A binder at this site faces a mixed chemical surface: helices, strands and loops place hydrophobic side chains beside backbone amides, hydroxyls and charges of both signs. It must bury the nonpolar groups without leaving the polar ones unpaired. The target is the cell division control protein 45 homolog of Saccharolobus solfataricus, and the binder is a nanobody. All structures here are predicted, and the binding outcomes are computed from them, not measured.

Target sequence: MVKRNSKEIVMEVFLGEPNNQEIREVVRNVYSKDNLCLSAYYSIEPILFSFIISKNTKNSFTLSFIPEECETQIRLDANGKWIIDNKKKYFLGQNSFCSYLPITAEDVLPIVSCIITSTILDRRSLSEWELETIREMEKFDMTIEKNLKIPAYKTLPAFLSLMFSLDPYIPGISGNRENAISLIREVNASEISKLEDLNESQLNTLLFRIISTIVKENPKFTRDDIITDRFFYLDYDILELAFSLIYSFDTIGSNEILQFVLSSSYAEALISRFRQTLSKGFSINSIENKQSYYIVETSNLTSPLLAQIILLQLQKIRRDKMIVIRDNDRLFTSRFFIPSVKKEGLIKIDDRVKNLIGI

Starting nanobody: EVQLVESGGGLVQPGGSLRLSCAASGFTFSSYAMYWYRQAPGKGRELVAGIYSGGSTSYADSVKGRFTISRDNAKNTLYLQMNSLRPEDTAVYYCVTYTREGNAWSIYWGQGTLVTVSS

Structure prediction before any mutation:
Amino acid sequence: MVKRNSKEIVMEVFLGEPNNQEIREVVRNVYSKDNLCLSAYYSIEPILFSFIISKNTKNSFTLSFIPEECETQIRLDANGKWIIDNKKKYFLGQNSFCSYLPITAEDVLPIVSCIITSTILDRRSLSEWELETIREMEKFDMTIEKNLKIPAYKTLPAFLSLMFSLDPYIPGISGNRENAISLIREVNASEISKLEDLNESQLNTLLFRIISTIVKENPKFTRDDIITDRFFYLDYDILELAFSLIYSFDTIGSNEILQFVLSSSYAEALISRFRQTLSKGFSINSIENKQSYYIVETSNLTSPLLAQIILLQLQKIRRDKMIVIRDNDRLFTSRFFIPSVKKEGLIKIDDRVKNLIGI
Amino acid sequence: EVQLVESGGGLVQPGGSLRLSCAASGFTFSSYAMYWYRQAPGKGRELVAGIYSGGSTSYADSVKGRFTISRDNAKNTLYLQMNSLRPEDTAVYYCVTYTREGNAWSIYWGQGTLVTVSS
Repeated sequence: MVKRNSKEIVMEVFLGEPNNQEIREVVRNVYSKDNLCLSAYYSIEPILFSFIISKNTKNSFTLSFIPEECETQIRLDANGKWIIDNKKKYFLGQNSFCSYLPITAEDVLPIVSCIITSTILDRRSLSEWELETIREMEKFDMTIEKNLKIPAYKTLPAFLSLMFSLDPYIPGISGNRENAISLIREVNASEISKLEDLNESQLNTLLFRIISTIVKENPKFTRDDIITDRFFYLDYDILELAFSLIYSFDTIGSNEILQFVLSSSYAEALISRFRQTLSKGFSINSIENKQSYYIVETSNLTSPLLAQIILLQLQKIRRDKMIVIRDNDRLFTSRFFIPSVKKEGLIKIDDRVKNLIGI
Repeated sequence: EVQLVESGGGLVQPGGSLRLSCAASGFTFSSYAMYWYRQAPGKGRELVAGIYSGGSTSYADSVKGRFTISRDNAKNTLYLQMNSLRPEDTAVYYCVTYTREGNAWSIYWGQGTLVTVSS
């Protein structure tokens, strides 16, 4: 059994830095093909990348989730992200595949959503290359500002914004309406106040309370983790939209990503569904660490991928096993965690599935 | 083999009308959503209208009230009725369909038909 340090060092020494201009050129060549067969791993970022490209192909496009079925391949390994085209490999490091796409007005929303989703799933900050790519979108009226990493802080009552925060996950507040309201009252704000409307004293008190709560589970959490670059386009909060995409992708499937790419107004349906789900409240009640999977007992949190995102922040799990949700006596996961099955969305763990995945 | 063939494009004066058609073959037409996209010079492709297998429709804001998408499942044909045409409607118009089989998505575009609105 290999023993790991408590802090893993990402090893870039064998591969060097990404050659961003070379990667941009290969993506341009893939983008311009009349007929394209593309193999990608089953995740939001490669699927968004593929569907955006599909809008430019003249004759036909196939996206396959079978690895190596197509000559053009989007891969992920322990070292990072790769594009393979004509048997030549191009290393992206951690950069989003979508950060290399040509930027057109019609694709701004899906491209920026792809980049931000990638940072959430990878648990990382934007790279300089990715930030430069997003800054190019300011000519299409993308808004960039440094502010709270809390969803919809400009538009929702503050207690809802706090209740809906999944990254950062705020223990006792996220998913908890009563506690979110109590916290807003504690800083002497009304229930209808927006986070954007808080004065400096109210905001500093709120941030101290939030940080103090998170630090109990993650001692490295600081003010710099909750005051970050925020991105807005067509009045959409891209952070909220990214989580809305993750939820619908995990619980329903890749058709939700397709509809979003084909019609930017589908963002409204994604956000509405996500807000409706979160407004019911949710909790993570217990975690069992099994040999080949984690069992996570939840109330009203049905996405195994969102549960993983939360539990990784809380340092309750490692990214080494699949997530199984327990809801009463039912066990289920999602296609993201068992890519050998063809069915998308939530997958019940019955005897047939147990035999397929060896549990 | 899935094939989509658009027709009905041409030159028209502002305020005029055109009807685009898309002849579909190689798949069960009635089972799939169908879309019209357009691409103006120097721009990316944008959705114009969609019609789902159940018959419900959607439209881009820029064409609502002026354009009508419809389908004739007996003839395997998709239509776009374009009224009150404006110069900004000038574009190549594409018929699009998407299918999912097992582990693969297949997306098909027609060749496009050019619509030019100018005096």

Numbering is sequential along each chain and follows no antibody scheme. Each mutant is built on and compared with the working design, the best sequence up to that point.

## Mutant 1: W105N

W105N, in CDR3, greatly reduces predicted target engagement. W105 lies against target F51, L63, F65, N255 and L258, hydrogen-bonds to S254 and pairs its backbone with L63. The mutant cannot be placed reliably on the target, possibly because the small, polar asparagine covers this largely hydrophobic pocket poorly. W105 stays.

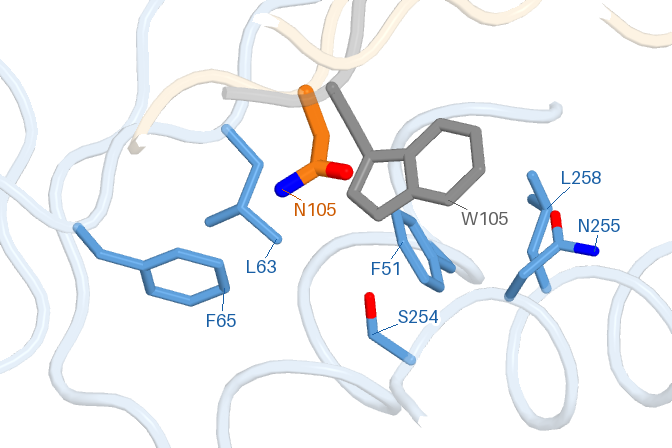
W105N beside target F51, L63, F65 and L258, with the old side chain gray, the new one orange and target residues blue. Dashes in these pictures mark polar contacts in a single prediction; the text goes by what most predictions agree on, which may be fewer bonds.

## Mutant 2: R100A

In the R100A mutant, predicted recognition of the target is poorer. This CDR3 arginine forms a salt bridge with target E344 and a hydrogen bond to the K342 backbone, despite lying near the positive R335. Alanine is probably too short to reach these partners, although the mutant gives no dependable model of the complex. R100 is kept.

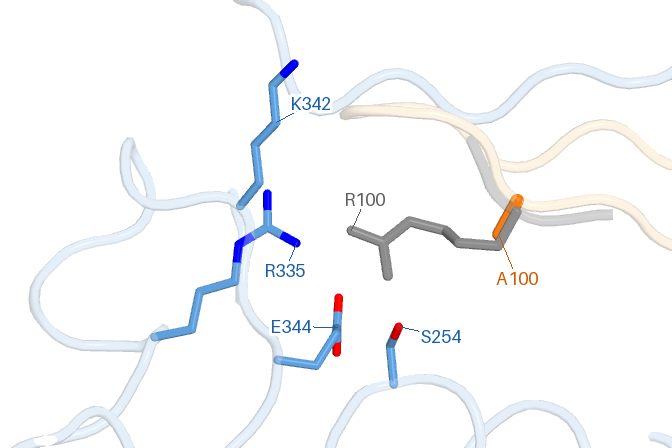
R100A with target S254, R335, K342 and E344.

## Mutant 3: W105Y

W105Y is predicted to bind more strongly than the working design. Tyrosine preserves the contacts with target F51, L63, F65, S254 and L258 and adds a hydrogen bond to the N255 backbone, while binder R100 loses its bond to target K342. Tyrosine may simply fit the pocket better than the bulkier tryptophan. The change is carried forward.

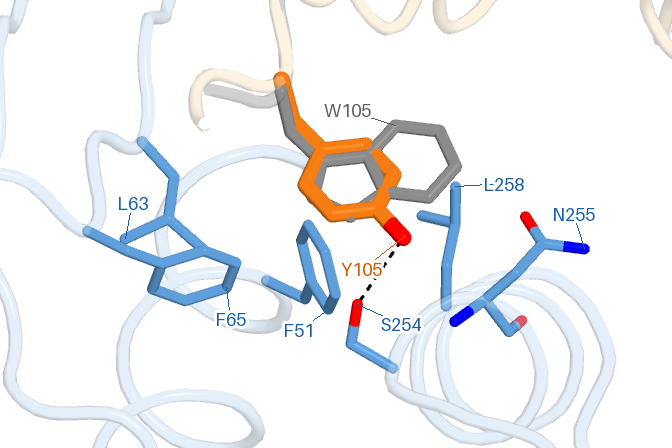
W105Y among target F51, L63, F65, S254, N255 and L258.

## Mutant 4: Y105F

Y105F sharply lowers modelled engagement. Removing the hydroxyl eliminates the hydrogen bonds to target S254 and N255, and the ring no longer rests against L63 or L258. Binder Y98 also exchanges partners, so the decline may reflect a wider rearrangement as well as the local losses. Y105 remains.

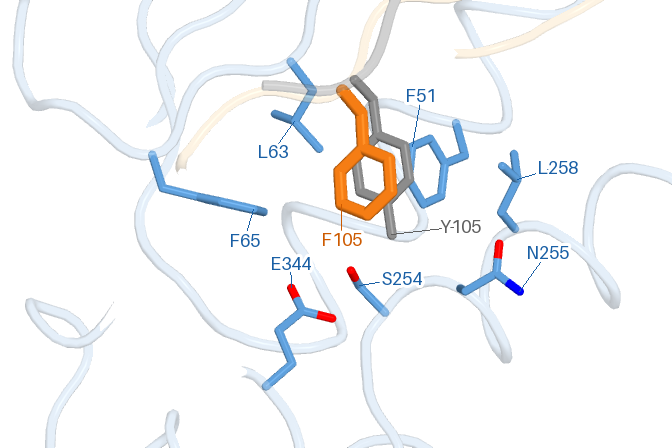
Y105F near target L63, S254, N255 and L258.

## Mutant 5: Y105Q

With Y105Q, computed recognition is far poorer. Glutamine can form hydrogen bonds but offers little nonpolar surface to target F51, L63, F65 and L258, which surround the tyrosine. That mismatch is only a plausible cause, since no trustworthy bound arrangement emerges. The change is dropped.

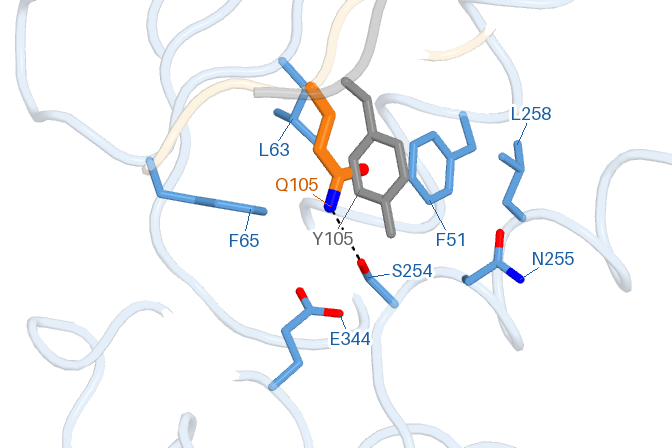
Y105Q with target F51, L63, F65 and L258.

## Mutant 6: Y98M

Against the working design, Y98M has much weaker predicted binding. Y98, in CDR3, hydrogen-bonds to target S54 and covers L258 and L262. Flexible methionine has neither the ring nor the hydroxyl, and either loss could matter, but the mutant's placement is too uncertain to tell. Y98 is retained.

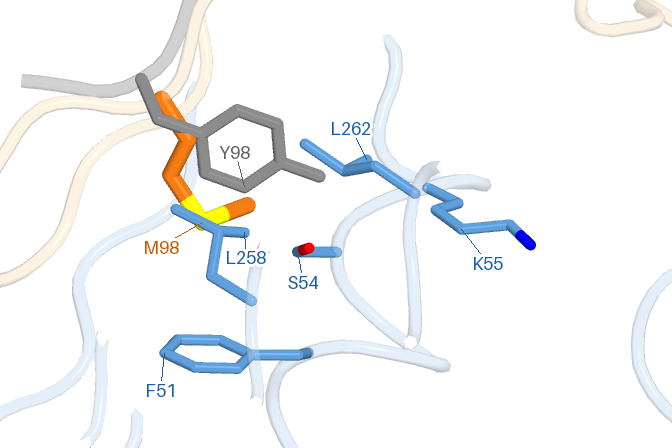
Y98M beside target S54, L258 and L262.

## Mutant 7: S106T

S106T greatly improves predicted engagement. Both serine and threonine only graze target F61 and T62, so the local contacts do not explain the gain. Elsewhere, binder Y37 meets target K55, and binder S58 and the L47 backbone hydrogen-bond to target S263 and E106, respectively. Binder Y98 loses contact with target S54 and L262. Beta-branched threonine favors extended backbones and may steady this stretch of CDR3 alongside the target strand. T106 joins the working design.

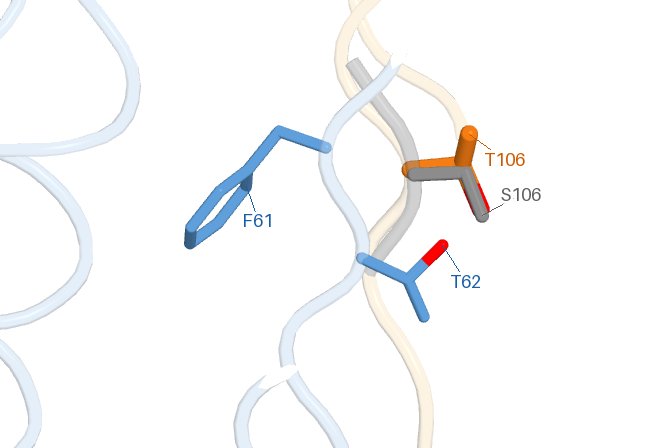
S106T next to target F61 and T62.

## Mutant 8: Y52W and I107V

In the Y52W and I107V double mutant, predicted recognition is essentially unchanged. In CDR2, Y52 lies against target Q259, whereas W52 hydrogen-bonds to it and touches S263. In CDR3, the shorter V107 trades contact with target F51 for S54 and keeps its backbone pairing with F61. The changes could be individually neutral or offset each other, and neither is adopted.

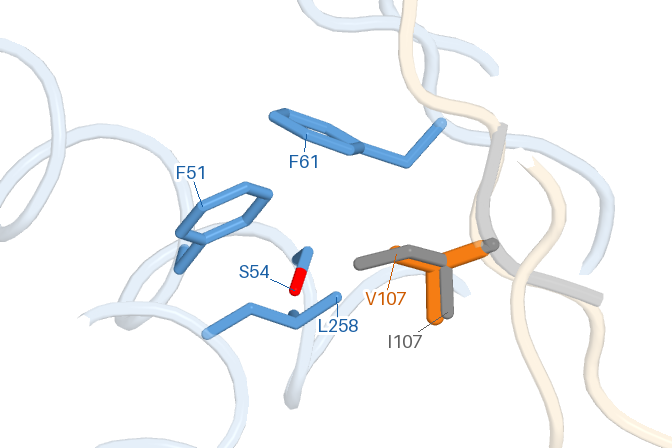
I107V with target F51, S54, F61 and L258.

## Mutant 9: N103T

N103T is expected to bind far more weakly than the working design. This CDR3 position keeps its backbone bond with target F65 and now touches K342, but loses the hydrogen bond to R335 and the contact with I66. Threonine's shorter reach may be responsible, although binder Y52 and S58 also lose contacts. N103 stays.

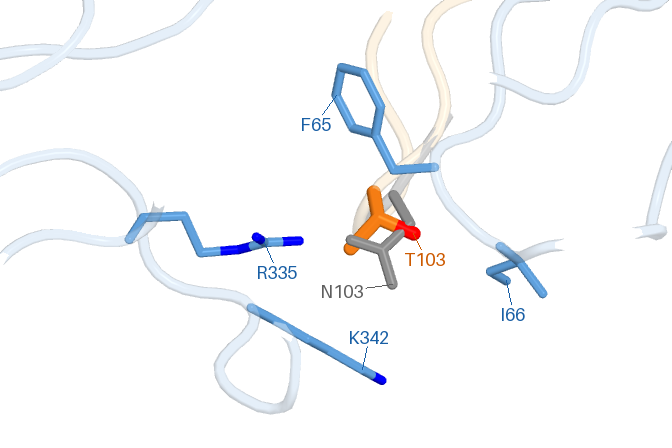
N103T near target F65, I66, R335 and K342.

## Mutant 10: S58L

S58L, in CDR2, reduces computed engagement. Leucine replaces a hydrogen bond to target S263 with simple packing, which probably suits that hydroxyl less well. Other contacts shift too, including loss of the bond between the binder L47 backbone and target E106. The serine is kept.

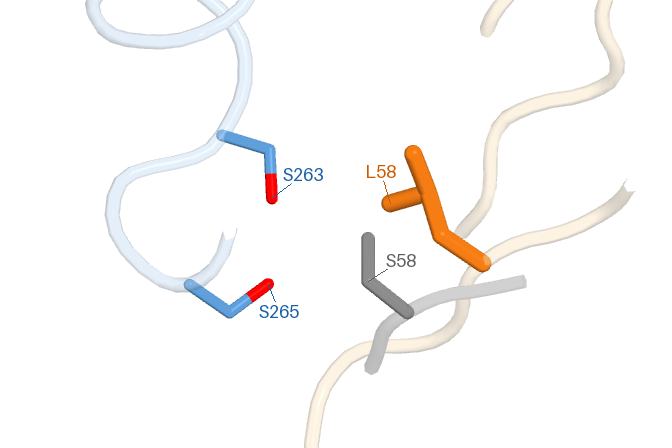
S58L beside target S263 and S265.

## Mutant 11: N103E and A104R

With N103E and A104R together in CDR3, predicted recognition is better. E103 retains the contacts with target F65 and I66, adds K342 and turns the hydrogen bond with R335 into a salt bridge. Where A104 touches only target S64, R104 also reaches T62 and forms a salt bridge with E69. Charge complementarity is a likely explanation, but neither change is tested alone. Both are carried forward.

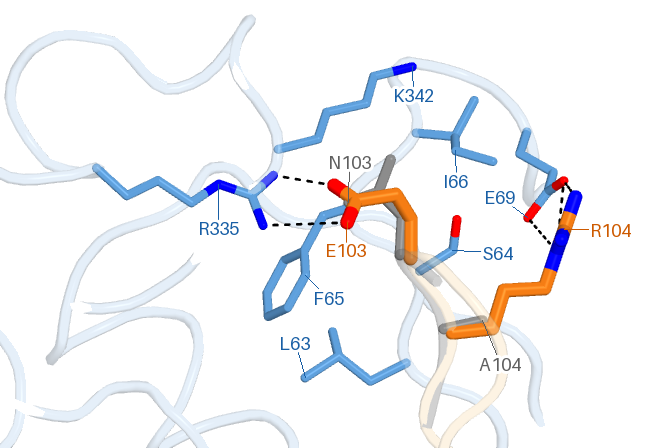
N103E and A104R with target S64, F65, I66, E69, R335 and K342.

## Mutant 12: Y35T and Y105M

Relative to the working design, Y35T with Y105M gives much weaker modelled binding. In CDR1, Y35 hydrogen-bonds to target Q259 and leans on L262, whereas T35 makes no persistent contact. M105 still occupies the pocket but loses target L258 and the hydrogen bonds to S254 and N255. The cost cannot be divided between the changes, and both are discarded.

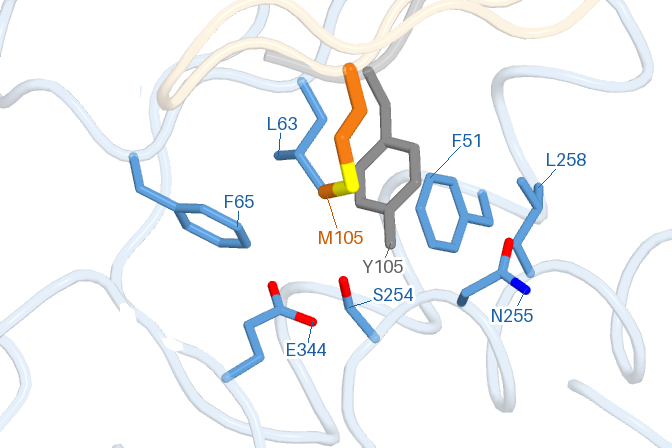
Y105M among target F51, L63, F65, S254, N255 and L258.

## Mutant 13: R100Y

R100Y leaves predicted engagement comparable to the working design. The salt bridge with target E344 and the hydrogen bond to S254 disappear, but so does the like charge near R335. Tyrosine instead lies against F65 and E344 and hydrogen-bonds to R335 and E344, which may compensate. The working design keeps R100.

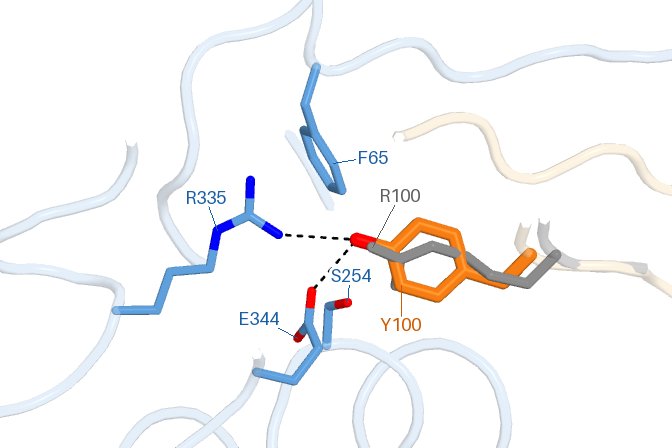
R100Y with target F65, S254, R335 and E344.

## Mutant 14: Y105I

In the Y105I mutant, computed recognition is about the same. Isoleucine keeps only the packing against target F51 and the backbone bond with L63, while binder Y37 and R45 shift their contacts. The contacts do not explain why isoleucine is tolerated when phenylalanine, in an earlier background, is not. Neither a ring nor a hydroxyl appears indispensable here. Y105 is retained.

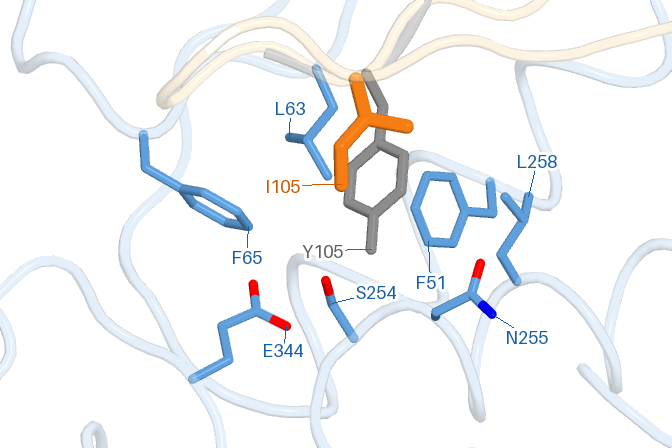
Y105I near target F51, L63, F65 and L258.

## The resulting design and the site's preferences

The best design overall is mutant 11, which carries N103E, A104R, W105Y and S106T. It is predicted to bind far better than the starting nanobody, and its interface is modelled with confidence.

Final sequence: EVQLVESGGGLVQPGGSLRLSCAASGFTFSSYAMYWYRQAPGKGRELVAGIYSGGSTSYADSVKGRFTISRDNAKNTLYLQMNSLRPEDTAVYYCVTYTREGERYTIYWGQGTLVTVSS

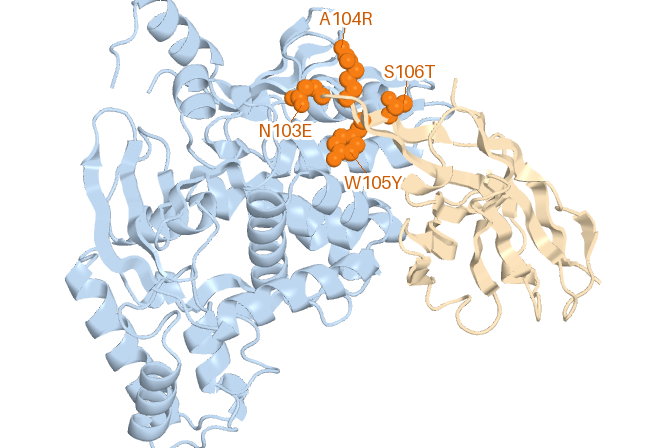
The whole final complex, with the target pale blue, the binder pale orange and side chains that differ from the start as orange spheres.

The predictions favor a CDR3 that runs along the target strand, with the backbones of binder positions 103, 105 and 107 paired to target F65, L63 and F61. Threonine is strongly preferred to serine at 106 and hydrogen-bonds to target T62 in the final model. Position 105 favors tyrosine over tryptophan, with isoleucine comparable to tyrosine in the final background. Position 107 takes a branched hydrophobic residue.

Around this core, the models favor binder E103 and R104 together, opposite target R335 and E69, and a large hydrogen-bonding residue at 100, arginine or tyrosine, that reaches target E344. Binder Y35, Y98 and S58 supply packing and hydrogen bonds along the target segment from N255 to S263. Framework residues Y37, R45, L47 and W109 extend the interface but are not varied.

The predictions argue against asparagine, glutamine or phenylalanine at binder position 105, methionine at 98, alanine at 100, threonine at 103, leucine at 58, and the combination of Y35T with Y105M.